A binder for this site on an archaeal DUF3795 domain-containing protein faced a mixed chemical problem. Nonpolar side chains lay among charged residues and exposed backbone groups, so the binder had to cover a greasy surface while finding partners for the polar atoms around it.

Target sequence: MAEAIAYCGLDCSKCDAFIATQTEDLERMEQIAERWTRELGAQFTAQDTVCGGCLSSRISGWCQRICLIRPCAEKRGVETCAHCSDYQCEKLERFLSDEPKAREYLEATKKSLLDTN

The starting design was a 69-residue helical minibinder: PSELWDLVEELAAADDETYEEVAEFFQEEIELFEEGDELGLLSEEEREELRRISWYNWHFHRARRRARR

Here is the predicted structure of the unmutated complex.
Amino acid sequence: MAEAIAYCGLDCSKCDAFIATQTEDLERMEQIAERWTRELGAQFTAQDTVCGGCLSSRISGWCQRICLIRPCAEKRGVETCAHCSDYQCEKLERFLSDEPKAREYLEATKKSLLDTN
Amino acid sequence: PSELWDLVEELAAADDETYEEVAEFFQEEIELFEEGDELGLLSEEEREELRRISWYNWHFHRARRRARR
């Protein structure tokens, strides 16, 4: 499975919704939707979990209805949040507080960009 | 950090009654905005506010799970 890194540094290839979509696992999609419904106080269906990745044209209901990072990154035209002049903005920092691997990816990306200058 | 983020963290760590009241507040606000969106009545600013409220709601529930560990 090709590696697919979101704007926020998450590895989409390890995301439950992305995996369920790639494997066409309808039962897993239902389980994800039940979890999202329970955790978010909002109704999600199995169809809402269908996701081709953060950079794709087919994004999940979570990405469509909740995420502030993706629409910001798209509007600014950056490759990732590490490429943004406002890197480590409040919304990104709050999201990354429970996502250490995504933070590590973005920090490594930022370091690489600074080293090539 | 913003004053609102500190409040979200505090309310997420509160007793179950307070948590449920705040969760209901978020749900009612989101449902009101979503009804307007379905009817095509939201301005661009109002759609942005709906997304922002939804973002805070998501963080509120995530912080609750962290606090209950």

Its third helix ran across the target's L40, W62, I66, L68 and F95, while its first helix lay beside the target's E90 and R94. All structures and binding effects described here were predicted by computation, and none was measured. Each candidate was made from the best design so far, called the parent, and compared with it.

## Candidate 1: W58Y

The binder's W58 rested against the target's L40, W62, I66 and F95. With W58Y applied, binding was predicted to persist essentially unchanged, and the parent was kept. Tyrosine reached the same residues, suggesting that a smaller aromatic ring could cover this nonpolar patch.

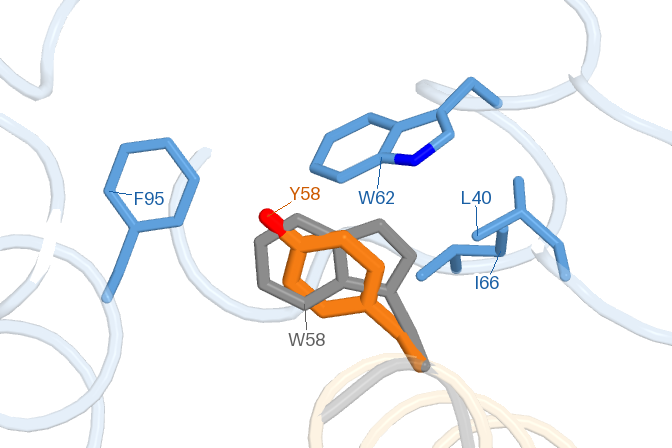
W58Y beside target L40, W62, I66 and F95, with the old side chain gray, the new one orange and the target's residues blue. Only one of the repeated predictions is pictured each time, with dashes for its possible hydrogen bonds; a bond that most other predictions lack is treated as absent in the text.

## Candidate 2: W58F

W58F replaced the same tryptophan with phenylalanine. The computed result was a gain in binding, and this candidate became the parent. F58 still met the target's L40, W62, I66 and F95, so the contacts alone did not explain the gain. Plausibly, a ring with neither tryptophan's NH nor tyrosine's hydroxyl was easier to bury there.

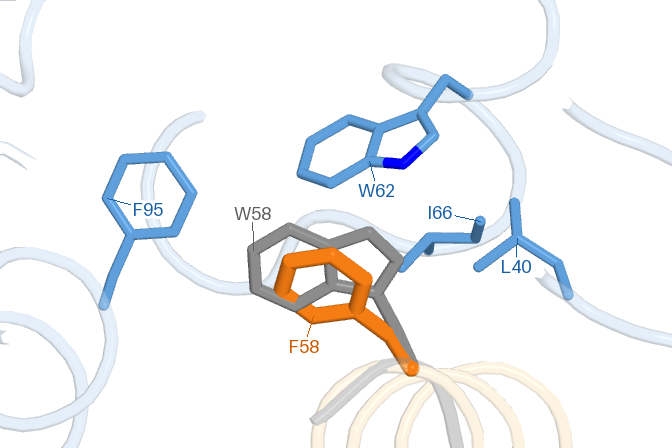
W58F among target L40, W62, I66 and F95.

## Candidate 3: H61I

The binder's H61 lay against the target's E39 and L40. Predicted binding after H61I was reduced, and the substitution was dropped. Isoleucine kept L40 but lost E39. The binder's H59 gained contact with target F95, but its R62 lost hydrogen bonds to target S97 and the R94 backbone. A polar ring probably suited this boundary between acidic and nonpolar surface better than a branched hydrocarbon.

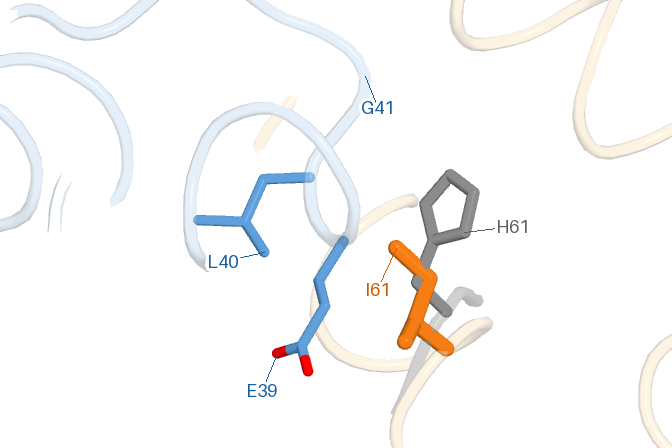
H61I near target E39, L40 and G41.

## Candidate 4: R51V, S54M, F58L

In the parent, R51 hydrogen-bonded to the backbone of target Q64 and leaned on L68 and P71. The binder's S54 bonded to the backbone of target R65 and touched I66, while F58 covered the nonpolar patch. The variant with R51V, S54M and F58L was predicted to bind far less strongly and was discarded. It could not be placed reliably on the target. Removing polar side chains and an aromatic ring together left no way to apportion the loss.

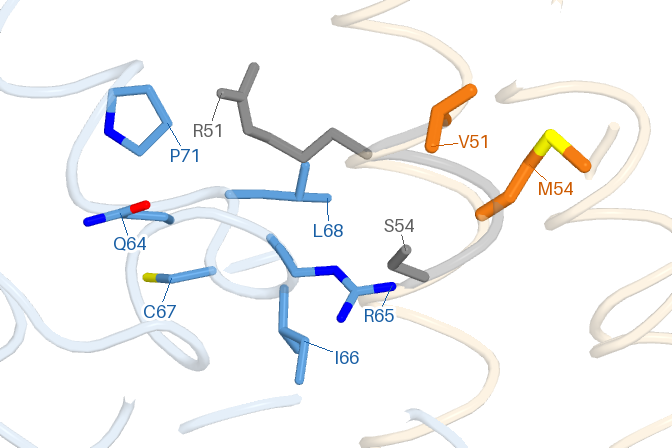
R51V and S54M beside target Q64, R65, I66, C67, L68 and P71.

## Candidate 5: R52E, S54R, R65K

The binder's R52 only grazed target L68, S54 met target R65 and I66, and the binder's own R65 touched target E39 and bonded to its backbone. Together, R52E, S54R and R65K made for a worse predicted binder, so the parent stood.

E52 remained peripheral, and K65 formed a salt bridge with target E39. R54 kept the backbone bond but brought positive charge close to target R65. That repulsion may have contributed, as may the loss of the binder's R62 bonds to target R94 and S97.

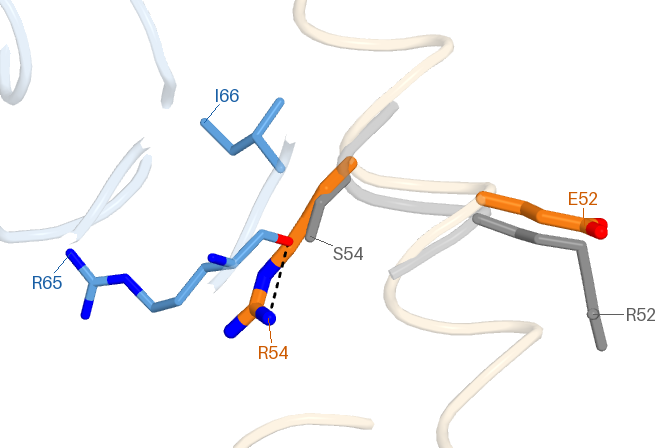
S54R and R52E with target R65 and I66.

## Candidate 6: R51K

R51K conserved the charge of the arginine that reached the target's Q64 backbone, L68 and P71. Contact with the target was expected to weaken sharply, and arginine was retained. No dependable binding arrangement emerged. Positive charge was evidently insufficient here, perhaps because lysine's amine could not reproduce the hydrogen-bonding geometry and packing of a flat guanidinium group.

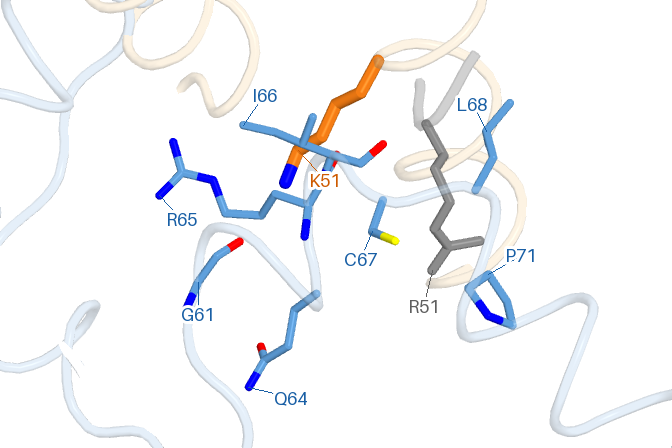
R51K, laid onto the parent's pose, near target Q64, R65, I66, C67, L68 and P71.

## Candidate 7: E9D

E9, on the binder's first helix, had no lasting contact with the target. Modelled binding of the E9D variant was on a par with the parent, which was kept. The shorter aspartate formed a salt bridge with target R94, and the binder's H59 picked up target F95. An exposed ion pair can gain little because both charges give up water, which may explain the tie.

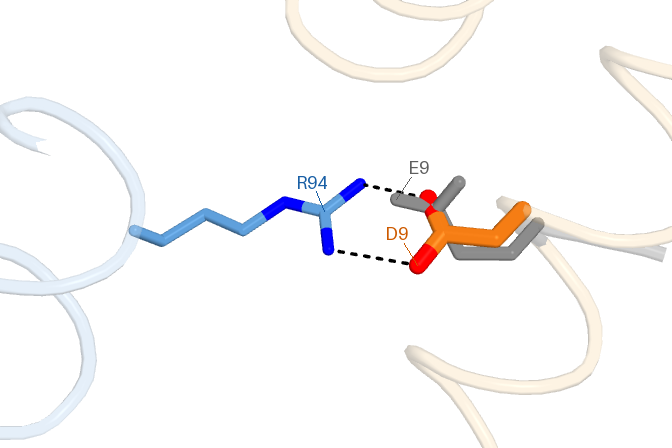
E9D beside target R94.

## Candidate 8: R51A, W55I, H59E

The binder's W55 lay among target I66, C67, L68, I69, K91 and F95. It was flanked by R51, at the target's Q64 backbone, and H59, against target R94. Predicted binding after R51A, W55I and H59E was greatly reduced, and all were rejected. The complex had no trustworthy geometry. Isoleucine probably could not fill the space of an indole ring, although the other substitutions could also have caused the loss.

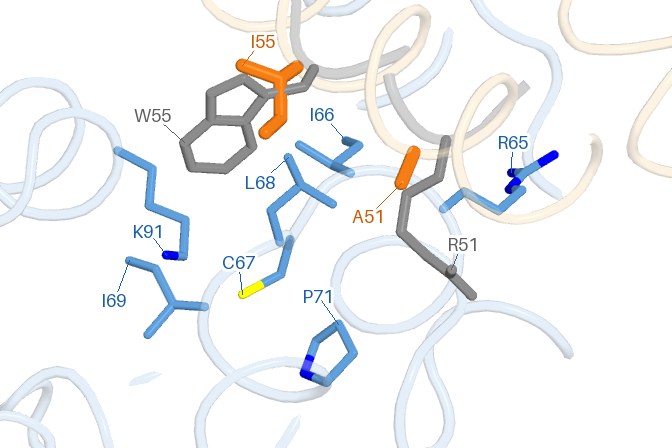
W55I and R51A with target R65, I66, C67, L68, I69, P71 and K91.

## Candidate 9: W55R, R62K, R66K

Beyond W55 and its largely nonpolar surroundings, the binder's R62 bonded to target S97 and the backbones of R94 and F95. Both R62 and the binder's R66 paired with target D98. The variant carrying W55R, R62K and R66K appeared in the model to bind much less strongly and was set aside. Its position on the target was uncertain. Burying charge at 55 was a plausible cost, as was lysine's more limited hydrogen bonding at 62, but neither was isolated.

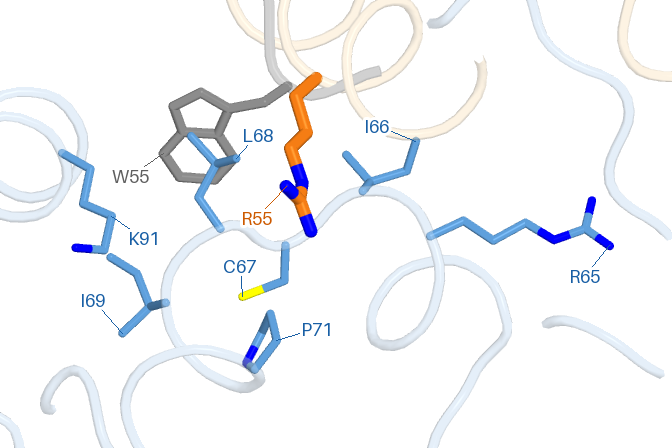
W55R among target R65, I66, C67, L68, I69, P71 and K91.

## Candidate 10: E34L, R51M, R65Y

The binder's E34, on its second helix, formed a salt bridge with target R65. Its R51 bonded to the target's Q64 backbone, and its R65 to the E39 backbone. E34L, R51M and R65Y made for a far worse predicted binder, leaving the parent in place. No credible complex was obtained. Every substitution removed a charged side chain engaged in a polar contact, and added hydrophobicity apparently did not compensate.

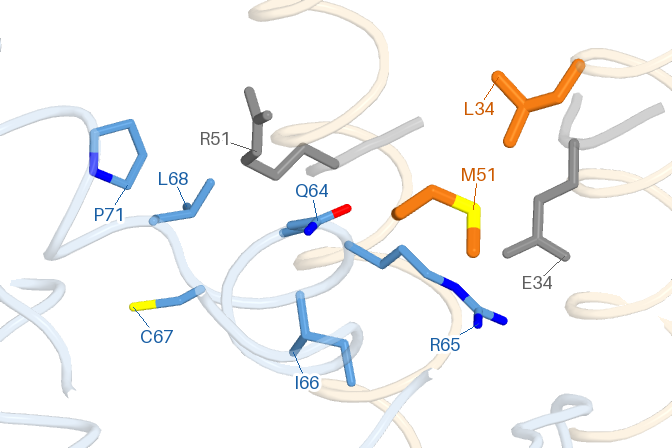
R51M and E34L, laid onto the parent's pose, with target Q64, R65, I66, C67, L68 and P71.

## Candidate 11: W5E, E34W, S54W

The binder's W5 rested on target E90 and R94 and hydrogen-bonded to E90, while E34 and S54 both engaged target R65. With W5E, E34W and S54W applied, binding was predicted to weaken, and none was carried forward.

W54 spread over target A42, F44, R65 and I66, but without serine's backbone bond. W34 traded the salt bridge for packing against target R65, and E5 put negative charge near target E90. The extra buried surface seemingly failed to repay the repulsion and lost polar contacts.

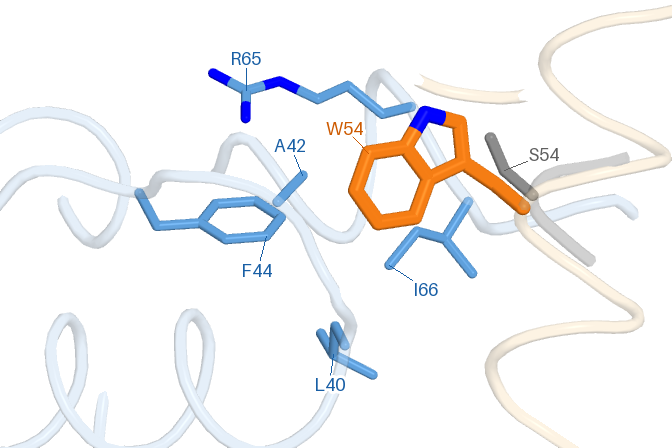
S54W against target L40, A42, F44, R65 and I66.

## Candidate 12: P1S, R51Q, R52E

The binder's P1 made no stable target contact, R51 held the target's Q64 backbone and touched L68 and P71, and R52 brushed L68. For P1S, R51Q and R52E together, the computed result was a gain, and this candidate became the parent.

Q51 hydrogen-bonded to the backbones of target Q64 and C67 and lay against R65 and L68. S1 and E52 added no contacts. An amide can both donate and accept hydrogen bonds, making Q51 an attractive explanation, though it was never tried alone.

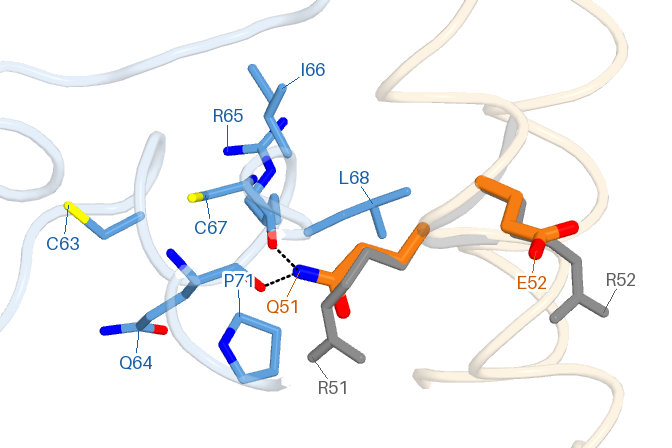
R51Q and R52E near target C63, Q64, R65, I66, C67, L68 and P71.

## Candidate 13: F58M

F58M placed a flexible chain where the binder's ring touched target L40, W62, I66 and F95. Predicted binding was greatly reduced, and phenylalanine stayed. Methionine no longer reached F95, and the binder's R62 lost its bond to target S97, despite new contacts from its S2 to target E90 and its R66 to target D98. Since every aromatic residue tried at 58 had spanned the whole patch, ring shape seemed to matter beyond hydrophobicity.

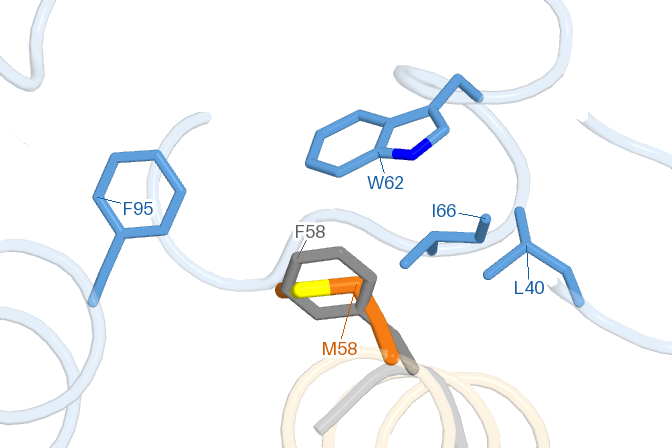
F58M among target L40, W62, I66 and F95.

## Candidate 14: W5Y, E9D, A23L

The binder's W5 lay on target E90 and R94, whereas E9 and A23 had no persistent target contacts. The variant with W5Y, E9D and A23L was predicted to bind more strongly and became the parent.

Y5 preserved the packing and made a backbone hydrogen bond to target R94 in place of the bond to E90. The binder's D9 and D6 both formed salt bridges with R94, while L23 made no steady contact. The binder's S2 also bonded to target E90, and its R66 to target S97. E9D alone had been neutral in an earlier parent, so the gain may have needed this wider network around R94.

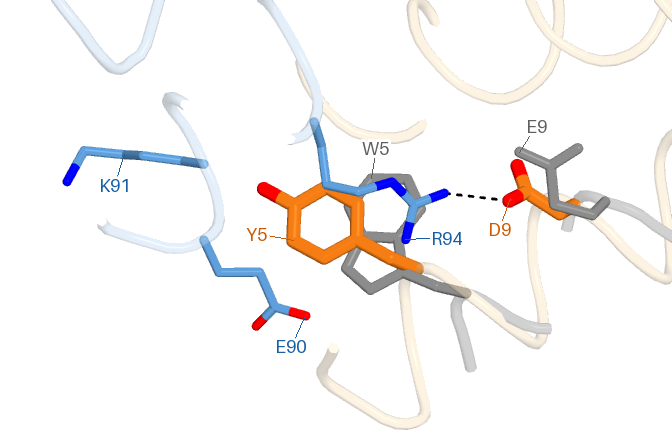
W5Y and E9D with target E90, K91 and R94.

## Candidate 15: Q51E, E52L, S54Y

The binder's Q51 bonded to the target's Q64 and C67 backbones, E52 skimmed target L68, and S54 touched target I66. Q51E, E52L and S54Y made for a worse predicted binder and were not kept.

Y54 gained a hydrogen bond to target R65, but E51 lost its backbone bonds and, like L52, scarcely reached L68. The binder's R66 also released target S97. Glutamate resembles glutamine in shape but cannot donate a hydrogen bond when ionized, a likely contributor to the loss.

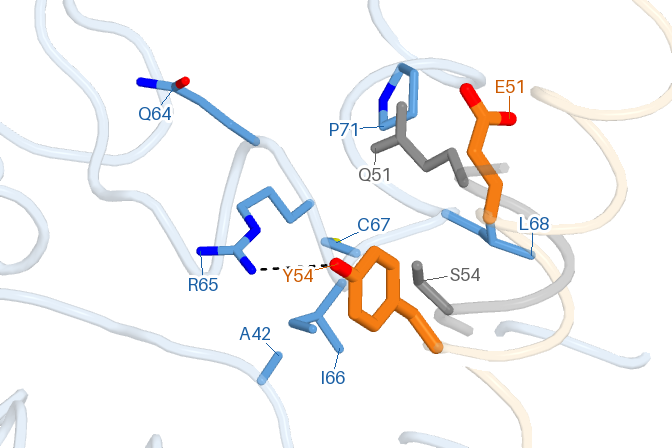
Q51E and S54Y near target A42, Q64, R65, I66, C67, L68 and P71.

## Candidate 16: D9Q, R62Q, R65Q

The binder's D9 paired with target R94, its R62 bonded to target R94, F95 and S97, and its R65 held target E39. With D9Q, R62Q and R65Q applied, binding was expected to weaken greatly, so the parent remained.

Q9 had no regular partner, and Q62 and Q65 only just reached target D98 and E39, respectively. The binder's H61 gained a bond to E39, but both H61 and F58 lost target L40. Removing charge and reach at the rim apparently loosened the nonpolar center too.

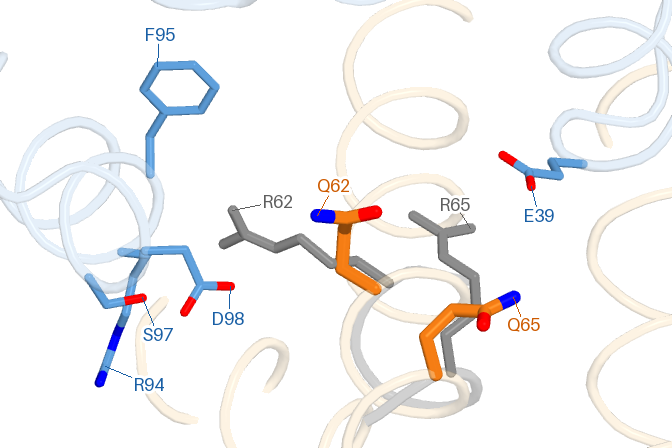
R62Q and R65Q with target E39, R94, F95, S97 and D98.

## Candidate 17: Y5H, E34D, F58W

The binder's Y5 lay on target E90 and R94, E34 paired with target R65, and F58 covered the central patch. For Y5H, E34D and F58W, the computed result was a large loss, and the parent was retained.

H5 kept only its packing on R94, and D34 lost the salt bridge, perhaps for lack of length. W58 touched the same residues as phenylalanine, but tryptophan had already been less favored there. Several costs probably accumulated.

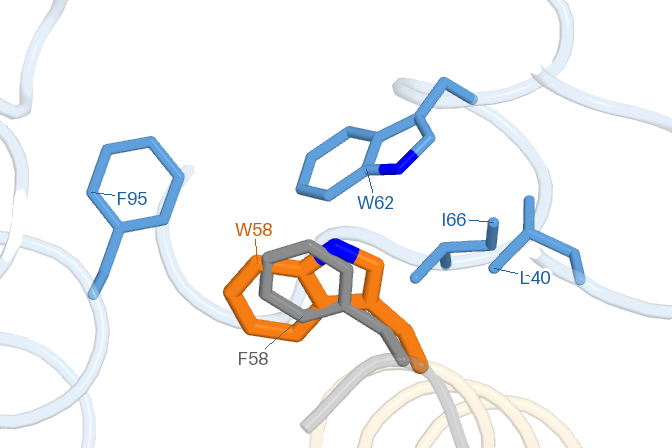
F58W among target L40, W62, I66 and F95.

## What the predictions favored

The best design overall was candidate 14: SSELYDLVDELAAADDETYEEVLEFFQEEIELFEEGDELGLLSEEEREELQEISWYNFHFHRARRRARR

It carried P1S, W5Y, E9D, A23L, R51Q, R52E and W58F. It was predicted to bind far better than the starting design, with a confidently modelled interface.

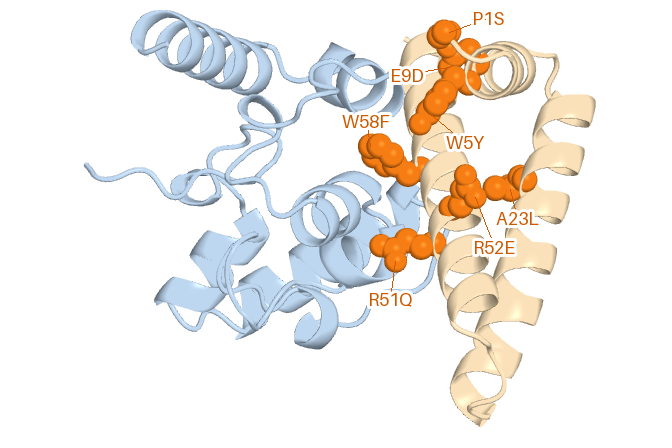
The whole final complex, with the target pale blue, the binder pale orange and the side chains that differ from the start as orange spheres.

The predictions favored an aromatic center on the binder's third helix. Phenylalanine was the best residue tried at 58, against target L40, W62, I66 and F95. Tryptophan at 55 filled the neighboring surface around target I66, L68 and I69, although its replacements were tried only in combinations.

Around that center, they favored polar side chains of suitable reach and geometry. On the binder, these were glutamine at 51 for the target's Q64 and C67 backbones, a small serine at 54, histidine at 61, and arginines at 62, 65 and 66 for the target's E39 and its stretch from R94 to D98. The binder's Y5, D6 and D9 surrounded target R94, and its E34 paired with target R65. Much of this support came from grouped substitutions.

The changes to avoid, by these predictions, were a nonaromatic residue at binder position 58, lysine at 51 and isoleucine at 61. More tentatively, they also disfavored bulky residues at 54, shortening or neutralizing the charged side chains that reached the rim, and placing like charges beside target R65 or E90.